# Designing a minibinder against a Salicaceae SKP1-like protein

The target was an SKP1-like protein from Salicaceae: MASSETTTKVLKLKTSDNEVFEVEEKAALQSGIIKSMVEDGYGTDDAIPLFNVEKKTLAKIVEWLKKHASDASKDELEKWDADFVDVDTDSLYDLLLASNYLSVEVLLGQLVQKVADMIKGKQPEEIRKLFNIKNDFTPEEEEEIRKDNAWAFKL

The starting minibinder was: DFEEKMEEEAERFGEKKGLSFREFLEEAYDFARFLPPGITFEEFKKFYLENQKLFALLFEEIYLN

The predicted pose of the binder on its target:
């Protein structure tokens, strides 16, 4: 009775670098993109292709999807989520783009809040140092921006 | 299209903080550049147009909250 009493549908998700992840449907449907593809008939026999998400990033997103599909309490999720977004800036960027692409709206909001919190109240030089952004503008580029002739940015 | 959209964003978000259009544009470009280093302005324009909803969410959190 035990195995037949718990039946969960599993979706196969194929990354842009051809790795396949198996994720319970309940968890995967938190992605608006995956939900739309399932509603359009994808994922019945073949993996759902995710063209803009690499395996490293999808693995992290799947962790989040599973946690948020679990029976965890609000307090547990709050602490877990805080730890989840406490990552290096390269990882934060990858997660931000992938969650936006996949329309994982709750996760996207958490990541946007994290990035916004890191930026608020900082001078541009501080932001560049925080995110390891190297020399952004040459003196010539800075002069173009300062001329208040935005046509140089319209190319 | 880029110029129109950026002007709309600057009015919605930049004016609340007293930023000129140029100051707002510089901040928006800085947001894009911290995450792939070395992005050119032409690459930023394309990135912004492809990710307008993401930028709107970021602007809302930074300038309105």
């Amino acid at each position: 009775m035990a195995s037949s009493e718990t039946t969960t549908k599993v979706l196969k998700l194929k990354t842009s670098d051809n790795e396949v992840f198996e994720v319970e449907e309940k968890a995967a449907l938190q992605s608006g993109i995956i939900k739309s593809m399932v509603e359009d008939g994808y994922g019945t026999d073949d993996a759902i292709p995710l063209f803009n998400v690499e395996k490293k990033t999808l693995a992290k997103i799947v962790e989040w999807l599973k946690k948020h599909a679990s029976d965890a309490s609000k307090d547990e999720l709050e602490k877990w989520d805080a730890d989840f977004v406490d990552v290096d800036t390269d990882s934060l960027y990858d997660l931000l783009l992938a969650s936006n692409y996949l329309s994982v709206e709750v996760l996207l909001g958490q990541l946007v809040q994290k990035v916004a919190d890191m930026i608020k109240g900082k001078q541009p030089e501080e932001i560049r140092k925080l995110f390891n952004i190297k020399n952004d503008f040459t003196p010539e580029e800075e002069e173009e921006i300062r001329k208040d002739n935005a046509w140089a940015f319209k190319l | 299209d880029f110029e129109e959209k950026m002007e709309e964003e600057a009015e919605r978000f930049g004016e609340k903080k007293g930023l000129s259009f140029r100051e707002f544009l510089e901040e928006a470009y800085d947001f894009a550049r911290f995450l792939p280093p070395g992005i050119t302005f032409e690459e930023f324009k394309k990135f912004y147009l492809e990710n307008q909803k993401l930028f709107a969410l970021l602007f809302e959190e930074i300038y309105l909250n």

All structures and binding effects described here were predicted by computation, not measured.

## Helix 2 and its partners on helices 3 and 4

The first design, E27D+E50N, changed two binder glutamates that had no lasting contact with the target. The modelled interface deteriorated, and the starting sequence remained the incumbent. The variant could not be placed reliably, and the contacts offered no explanation.

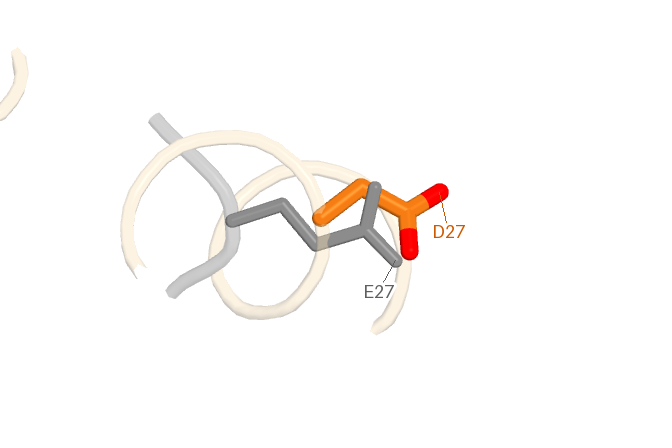
E27D is laid onto the earlier pose, with the old side chain gray, the new one orange, and no target residue (blue in these close-ups) near enough to be drawn. Throughout, dashed lines are the polar contacts of just the one model drawn; the text goes by what most predictions agree on, which may be fewer bonds.

In F34L+K53R, binder Phe34 had rested against target Phe131 and Ile133, while Lys53 had no steady partner. The pair was predicted to be harmless but no better, so it was not kept. Leu34 retained the same hydrophobic neighbours, and Arg53 formed a salt bridge with target Glu105. Either both edits mattered little, or a gain offset a loss.

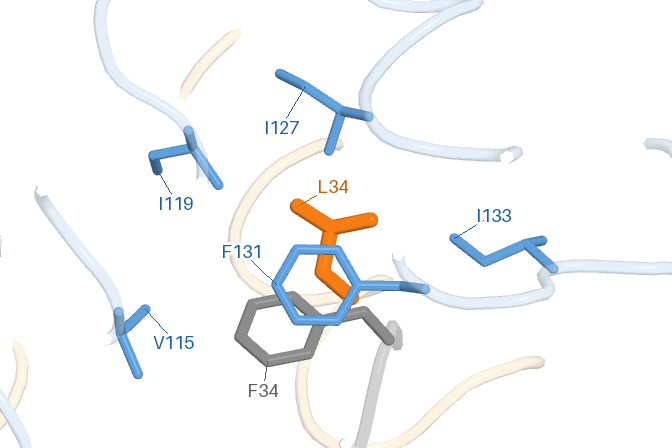
F34L is shown with target Val115, Ile119, Ile127, Phe131 and Ile133.

R22L+L35I replaced binder Arg22, which grazed target Glu142, Lys147, Asn149 and Phe153, and Leu35, which lay against target Tyr93. Expected affinity was about unchanged, and the incumbent stayed. The variant's pose was uncertain, so this was weak evidence that either edit was tolerated.

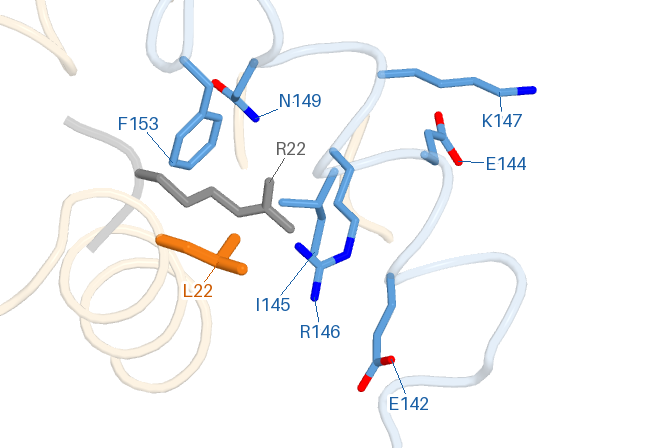
R22L is shown among target residues including Glu142, Lys147, Asn149 and Phe153.

Next came R33K+K53R+L54I. Binder Arg33 had touched target Phe137 while sitting near the like charge of target Arg128. Binder Lys53 had no regular partner, and Leu54 touched target Leu96. The modelled interface improved, and this design became the incumbent.

Lys33 now lay against target Ile133, still near Arg128. Arg53 again paired with Glu105, and Ile54 reached target Asn100 as well as Leu96. The salt bridge and wider packing plausibly helped, although the bridge had appeared earlier without a net gain, and no edit could be credited alone.

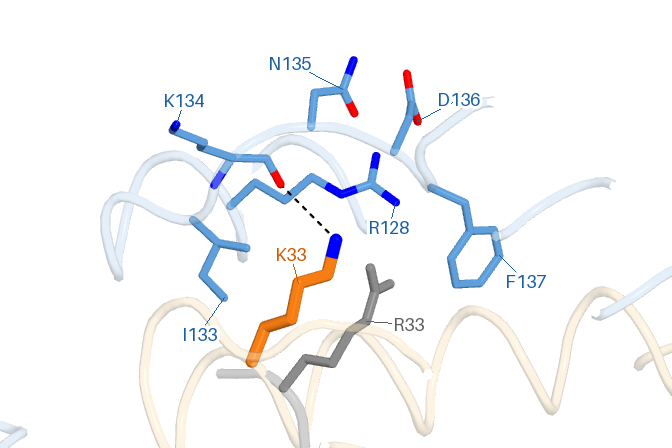
R33K is shown with target residues including Arg128, Ile133 and Phe137.

## The surface around target Tyr93 and Leu96

L35Y+R53Y put tyrosines in place of binder Leu35, then touching target Tyr93 and Leu96, and Arg53, the partner of target Glu105. It was predicted to be very harmful and was discarded. No dependable pose emerged. Tyrosine could not form the salt bridge, and its ring may have been too bulky for position 35.

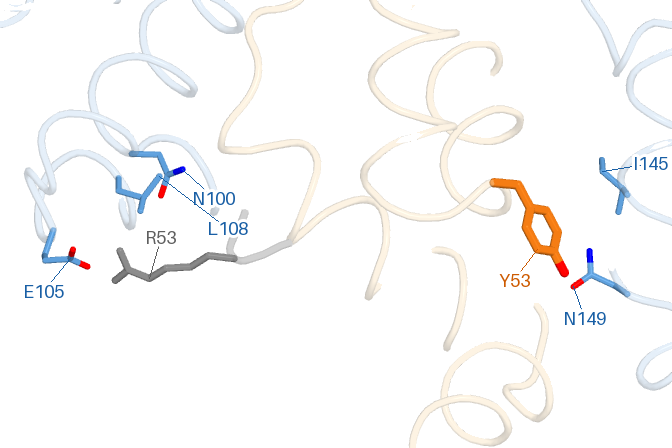
R53Y is laid onto the earlier pose near target Asn100, Glu105 and Leu108.

Binder Phe47 sat against target Tyr93 and Leu97, and Leu58 against target Val112 and Val115. Changing both, in F47I+L58Q, was expected to reduce affinity sharply, so the incumbent stood. With the pose unresolved, the cause could only be inferred: isoleucine lacked the ring's broad face, and glutamine brought a polar amide to a nonpolar patch.

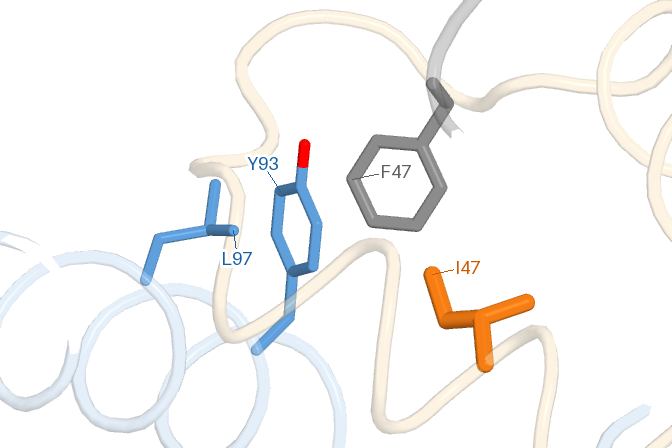
F47I is overlaid on the earlier pose beside target Tyr93 and Leu97.

E3K+F31R+K33Q altered three binder contacts. Glu3 had packed against and hydrogen-bonded to target Trp151, Phe31 had touched target Ile119, and Lys33 had lain on target Ile133 near Arg128. The modelled interface deteriorated badly, and the edits were dropped. The binder found no clear placement. Any relief from removing the charge at position 33 was probably outweighed by putting arginine against Ile119 or reversing the charge at position 3.

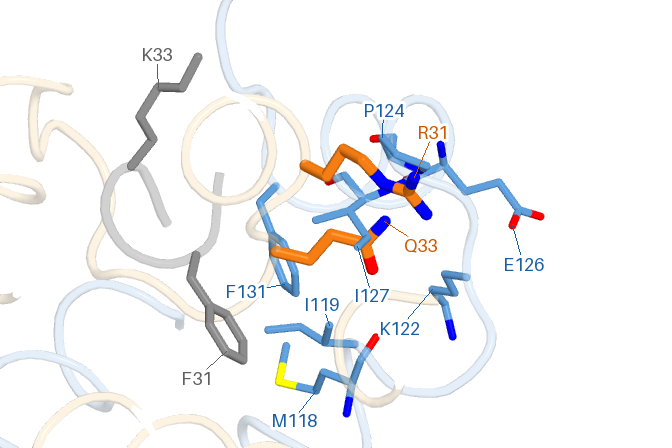
K33Q and F31R are laid onto the earlier pose near target Met118, Ile119, Ile127 and Phe131.

L35E+E42H changed binder Leu35, on target Tyr93 and Leu96, and Glu42, which only brushed target Glu144. Predicted affinity fell steeply, leaving the incumbent in place. Although the pose was unreliable, L35E was the likelier cause, because burying a carboxylate means stripping away its water without offering a replacement partner.

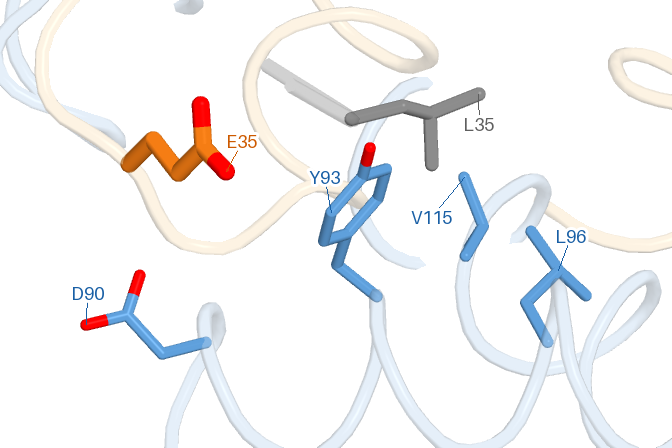
L35E is overlaid on the earlier pose with target Asp90, Tyr93, Leu96 and Val115.

In E3Q+I54M+E61D, binder Glu3 had been hydrogen-bonded to target Trp151, and Ile54 had touched target Leu96 and Asn100. Binder Glu61 had packed against target Ala116, hydrogen-bonded to Gln113, and engaged Lys120 through a salt bridge and a backbone hydrogen bond. The combination was predicted to be strongly harmful and was rejected. Its binding geometry was uncertain. Aspartate, one carbon shorter, may have failed to reach Glu61's partners, while flexible methionine may have fitted less snugly than isoleucine.

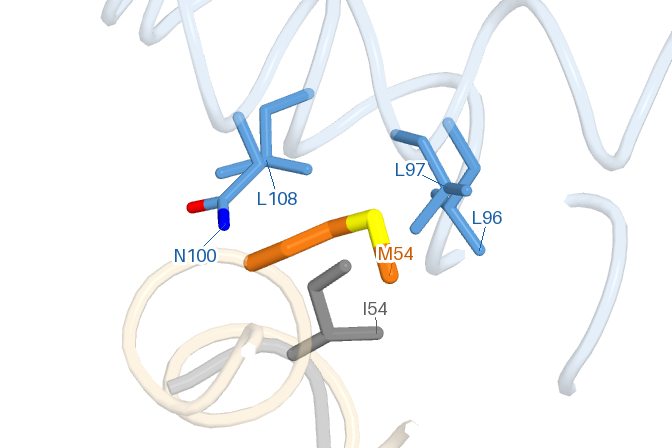
I54M is laid onto the earlier pose among target Leu96, Leu97, Asn100 and Leu108.

## The patches near target Val115 and Phe137

F34E+F47Y edited two binder phenylalanines: Phe34, now against target Thr89, Val115 and Phe131, and Phe47, against target Tyr93 and Leu97. The modelled interface deteriorated severely, and neither edit was retained. No trustworthy pose was obtained. A charge in Phe34's largely nonpolar surroundings seemed the larger insult, though the added hydroxyl at position 47 could also have contributed.

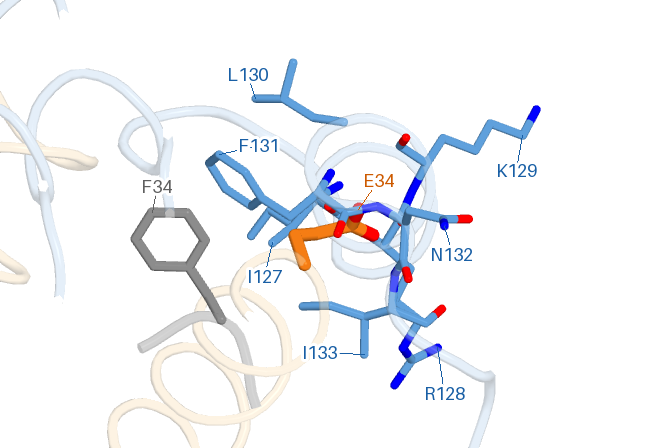
F34E is overlaid on the earlier pose near target Ile127, Arg128, Phe131 and Ile133.

L25E+D30G changed binder Leu25, which by then had no consistent target contact, and Asp30, which formed a salt bridge with target Arg128. It was expected to reduce affinity greatly and was set aside. The complex could not be modelled with confidence. Beyond removing the bridge, the edits may have destabilized helix 2, since glycine favors helices poorly and Leu25 might have supported the binder's own core.

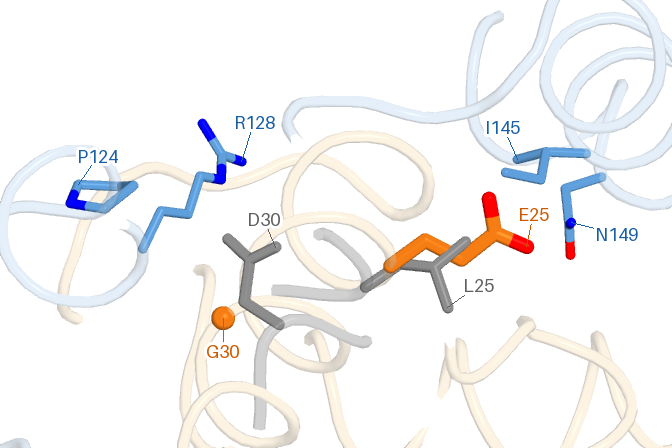
D30G and L25E are laid onto the earlier pose with target Pro124, Arg128, Ile145 and Asn149.

Binder Tyr29 touched target Phe137, and Leu57 touched target Leu108 and Val112, before Y29V+L57R replaced them. The prediction was of substantial harm, so the incumbent remained. The variant had no well-defined pose. Valine probably offered less reach and less helical stability than an aromatic residue, and arginine brought charge to a hydrophobic surface.

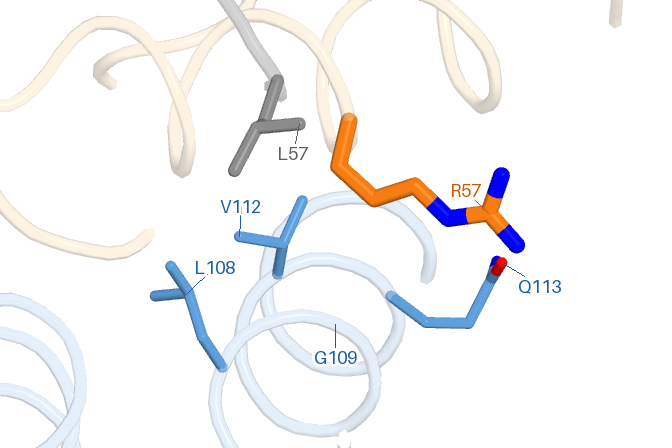
L57R is overlaid on the earlier pose beside target Leu108, Gly109, Val112 and Gln113.

F41K+L58N replaced binder Phe41, against target Phe137 and Ile145, and Leu58, against target Val112 and Val115. Expected affinity dropped heavily, and the design was discarded. Its placement was doubtful, but both edits traded a hydrophobic contact for a group that prefers water, so either could have been responsible.

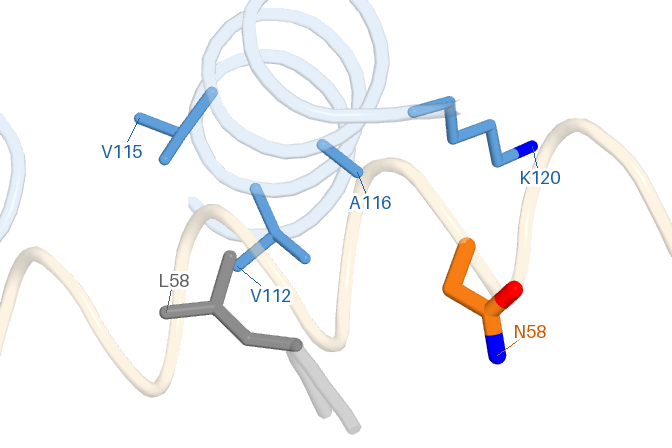
L58N is laid onto the earlier pose near target Val112, Val115, Ala116 and Lys120.

F34K+L35S changed adjacent binder residues that together covered target Thr89, Tyr93, Leu96, Val115 and Phe131. The modelled interface became far worse, and the incumbent held. No convincing pose formed. Lysine and glutamate had now both accompanied large losses at position 34, suggesting a need for nonpolar packing rather than either charge. Serine probably also left Leu35's space underfilled.

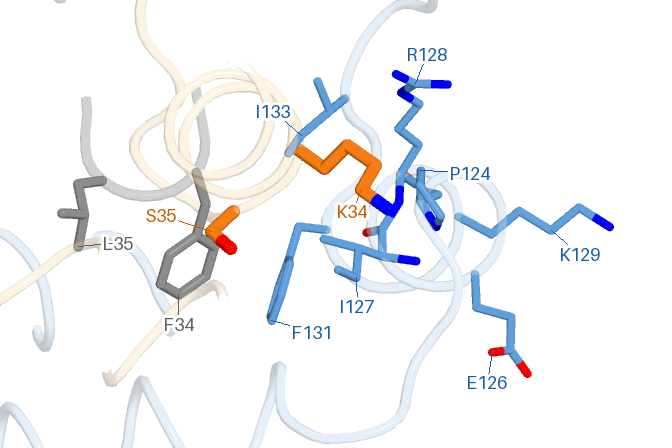
F34K and L35S are overlaid on the earlier pose near target Ile127, Arg128, Phe131 and Ile133.

## Helix 2 and its flanking residues

Y29F+F31I edited binder Tyr29, against target Phe137, and Phe31, against target Ile119. The pair was predicted to be helpful and became the new incumbent. Ile31 kept the Ile119 contact, whereas Phe29 had no steady partner. Binder Glu3 also lost its hydrogen bond to target Trp151, and binder Phe21 lost its packing there. These contacts did not explain the gain, though the result suggested that position 31 needed no aromatic ring.

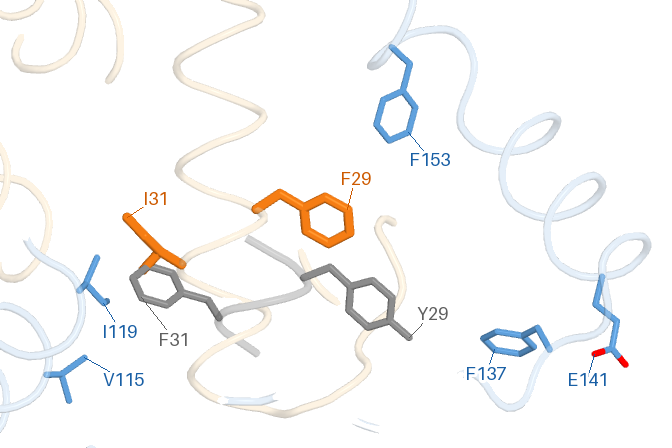
F31I and Y29F are shown with target residues including Val115, Ile119 and Phe137.

K16P+P36K changed binder Lys16 in helix 1, which made no stable target contact, and Pro36 in the loop after helix 2, which touched target Tyr93. It was expected to enhance affinity greatly, and both edits were carried forward.

Pro16 had no regular partner either, and Lys36 still lay against Tyr93, presumably through its hydrocarbon stem. Elsewhere, binder Phe21 regained target Trp151, and Phe34 left target Phe131. Target Arg128 lost both its salt bridge with binder Asp30 and its unfavorable proximity to Lys33. Because proline restricts the backbone, adding one and removing another may have reseated the binder, but the two effects could not be separated.

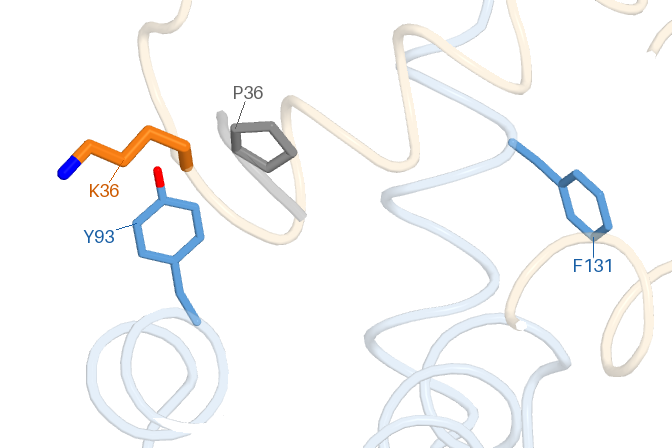
P36K is shown with target Tyr93 and Phe131.

E27D+F34L+L58I involved binder Glu27, still without a steady partner, Phe34, now on target Thr89, Val115, Met118 and Ile119, and Leu58, on target Val112 and Val115. The modelled interface deteriorated markedly, and the edits were not kept.

The pose shifted. Asp27 had no lasting contact and Ile58 kept both valines, but Leu34 held only Met118 and Ile119. Binder Arg22 lost a salt bridge with target Glu142, and binder Glu26 and Phe29 lost the incumbent's contacts with target Phe137. F34L had seemed tolerable earlier, so the ring may have mattered more in its new surroundings. Alternatively, isoleucine's different branching or E27D may have disturbed the fit.

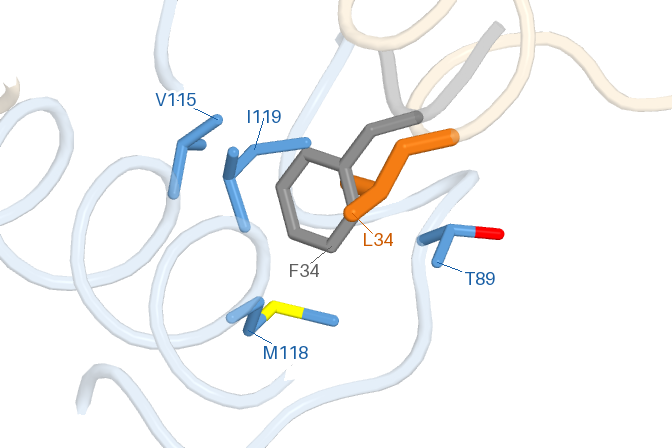
F34L is shown with target Thr89, Val115, Met118 and Ile119, with the old binder laid onto the new pose.

F34L+L35Y+L58G changed three binder residues that converged on target Val115. Phe34 also touched target Thr89, Met118 and Ile119, Leu35 touched target Leu96, and Leu58 touched target Val112. The design was predicted to be very harmful, and the incumbent was retained. No pose could be trusted. Glycine likely left a cavity and loosened helix 4, while the other edits reshaped the same hydrophobic cluster.

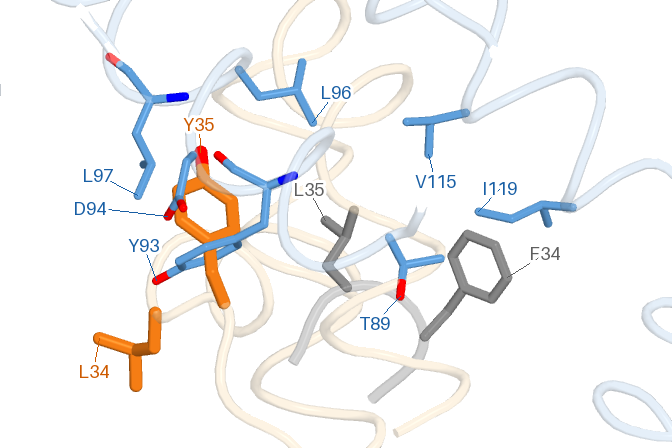
L35Y and F34L are overlaid on the earlier pose near target Thr89, Tyr93, Leu96, Val115 and Ile119.

## The whole interface

The best design carried K16P+Y29F+F31I+R33K+P36K+K53R+L54I. Its interface was modelled confidently, and it was predicted to bind far better than the start.

Its sequence was: DFEEKMEEEAERFGEPKGLSFREFLEEAFDIAKFLKPGITFEEFKKFYLENQRIFALLFEEIYLN

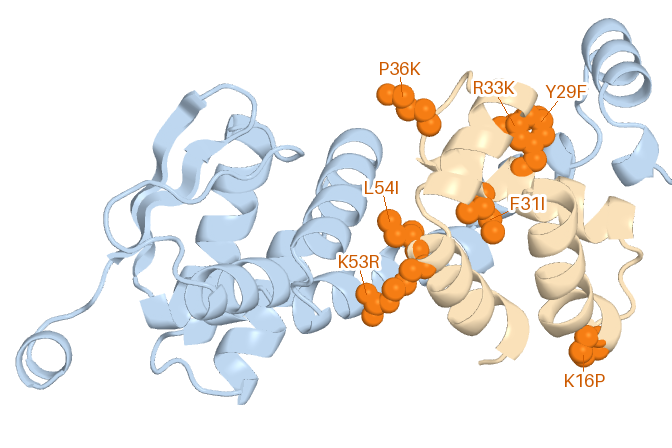
The final complex shows the target in pale blue and the binder in pale orange, with side chains that differ from the start as orange spheres.

The predictions favored a closely fitted hydrophobic face against the target's helices from Thr89 to Ile119. On binder helix 2, this meant isoleucine at 31, phenylalanine at 34 and leucine at 35. Binder Lys36 and Phe47 covered target Tyr93, and Ile54, Leu57, Leu58 and Ile62 extended the packing from target Leu96 to Ile119. Toward the target's C-terminus, binder aromatics supplied further contacts: Phe2 and Phe21 on Trp151, Phe29 on Phe137, and Phe41 on Ile145.

Around this face, the predictions favored long polar side chains. Binder Arg53 reached target Asn100 and Glu105, Glu61 reached target Gln113 and Lys120, and Arg22 reached target Glu142. The salt bridge to target Arg128 appeared dispensable, and the best backbone had proline at binder position 16 rather than 36.

The predictions disfavored charged or small polar residues at binder positions 31, 34, 35, 41, 57 and 58, and glycine within the contacting helices. Even conservative replacements of Phe47, Leu58 or Glu61 accompanied large predicted losses. Since every design combined edits, these preferences were better supported as a pattern than at any single position.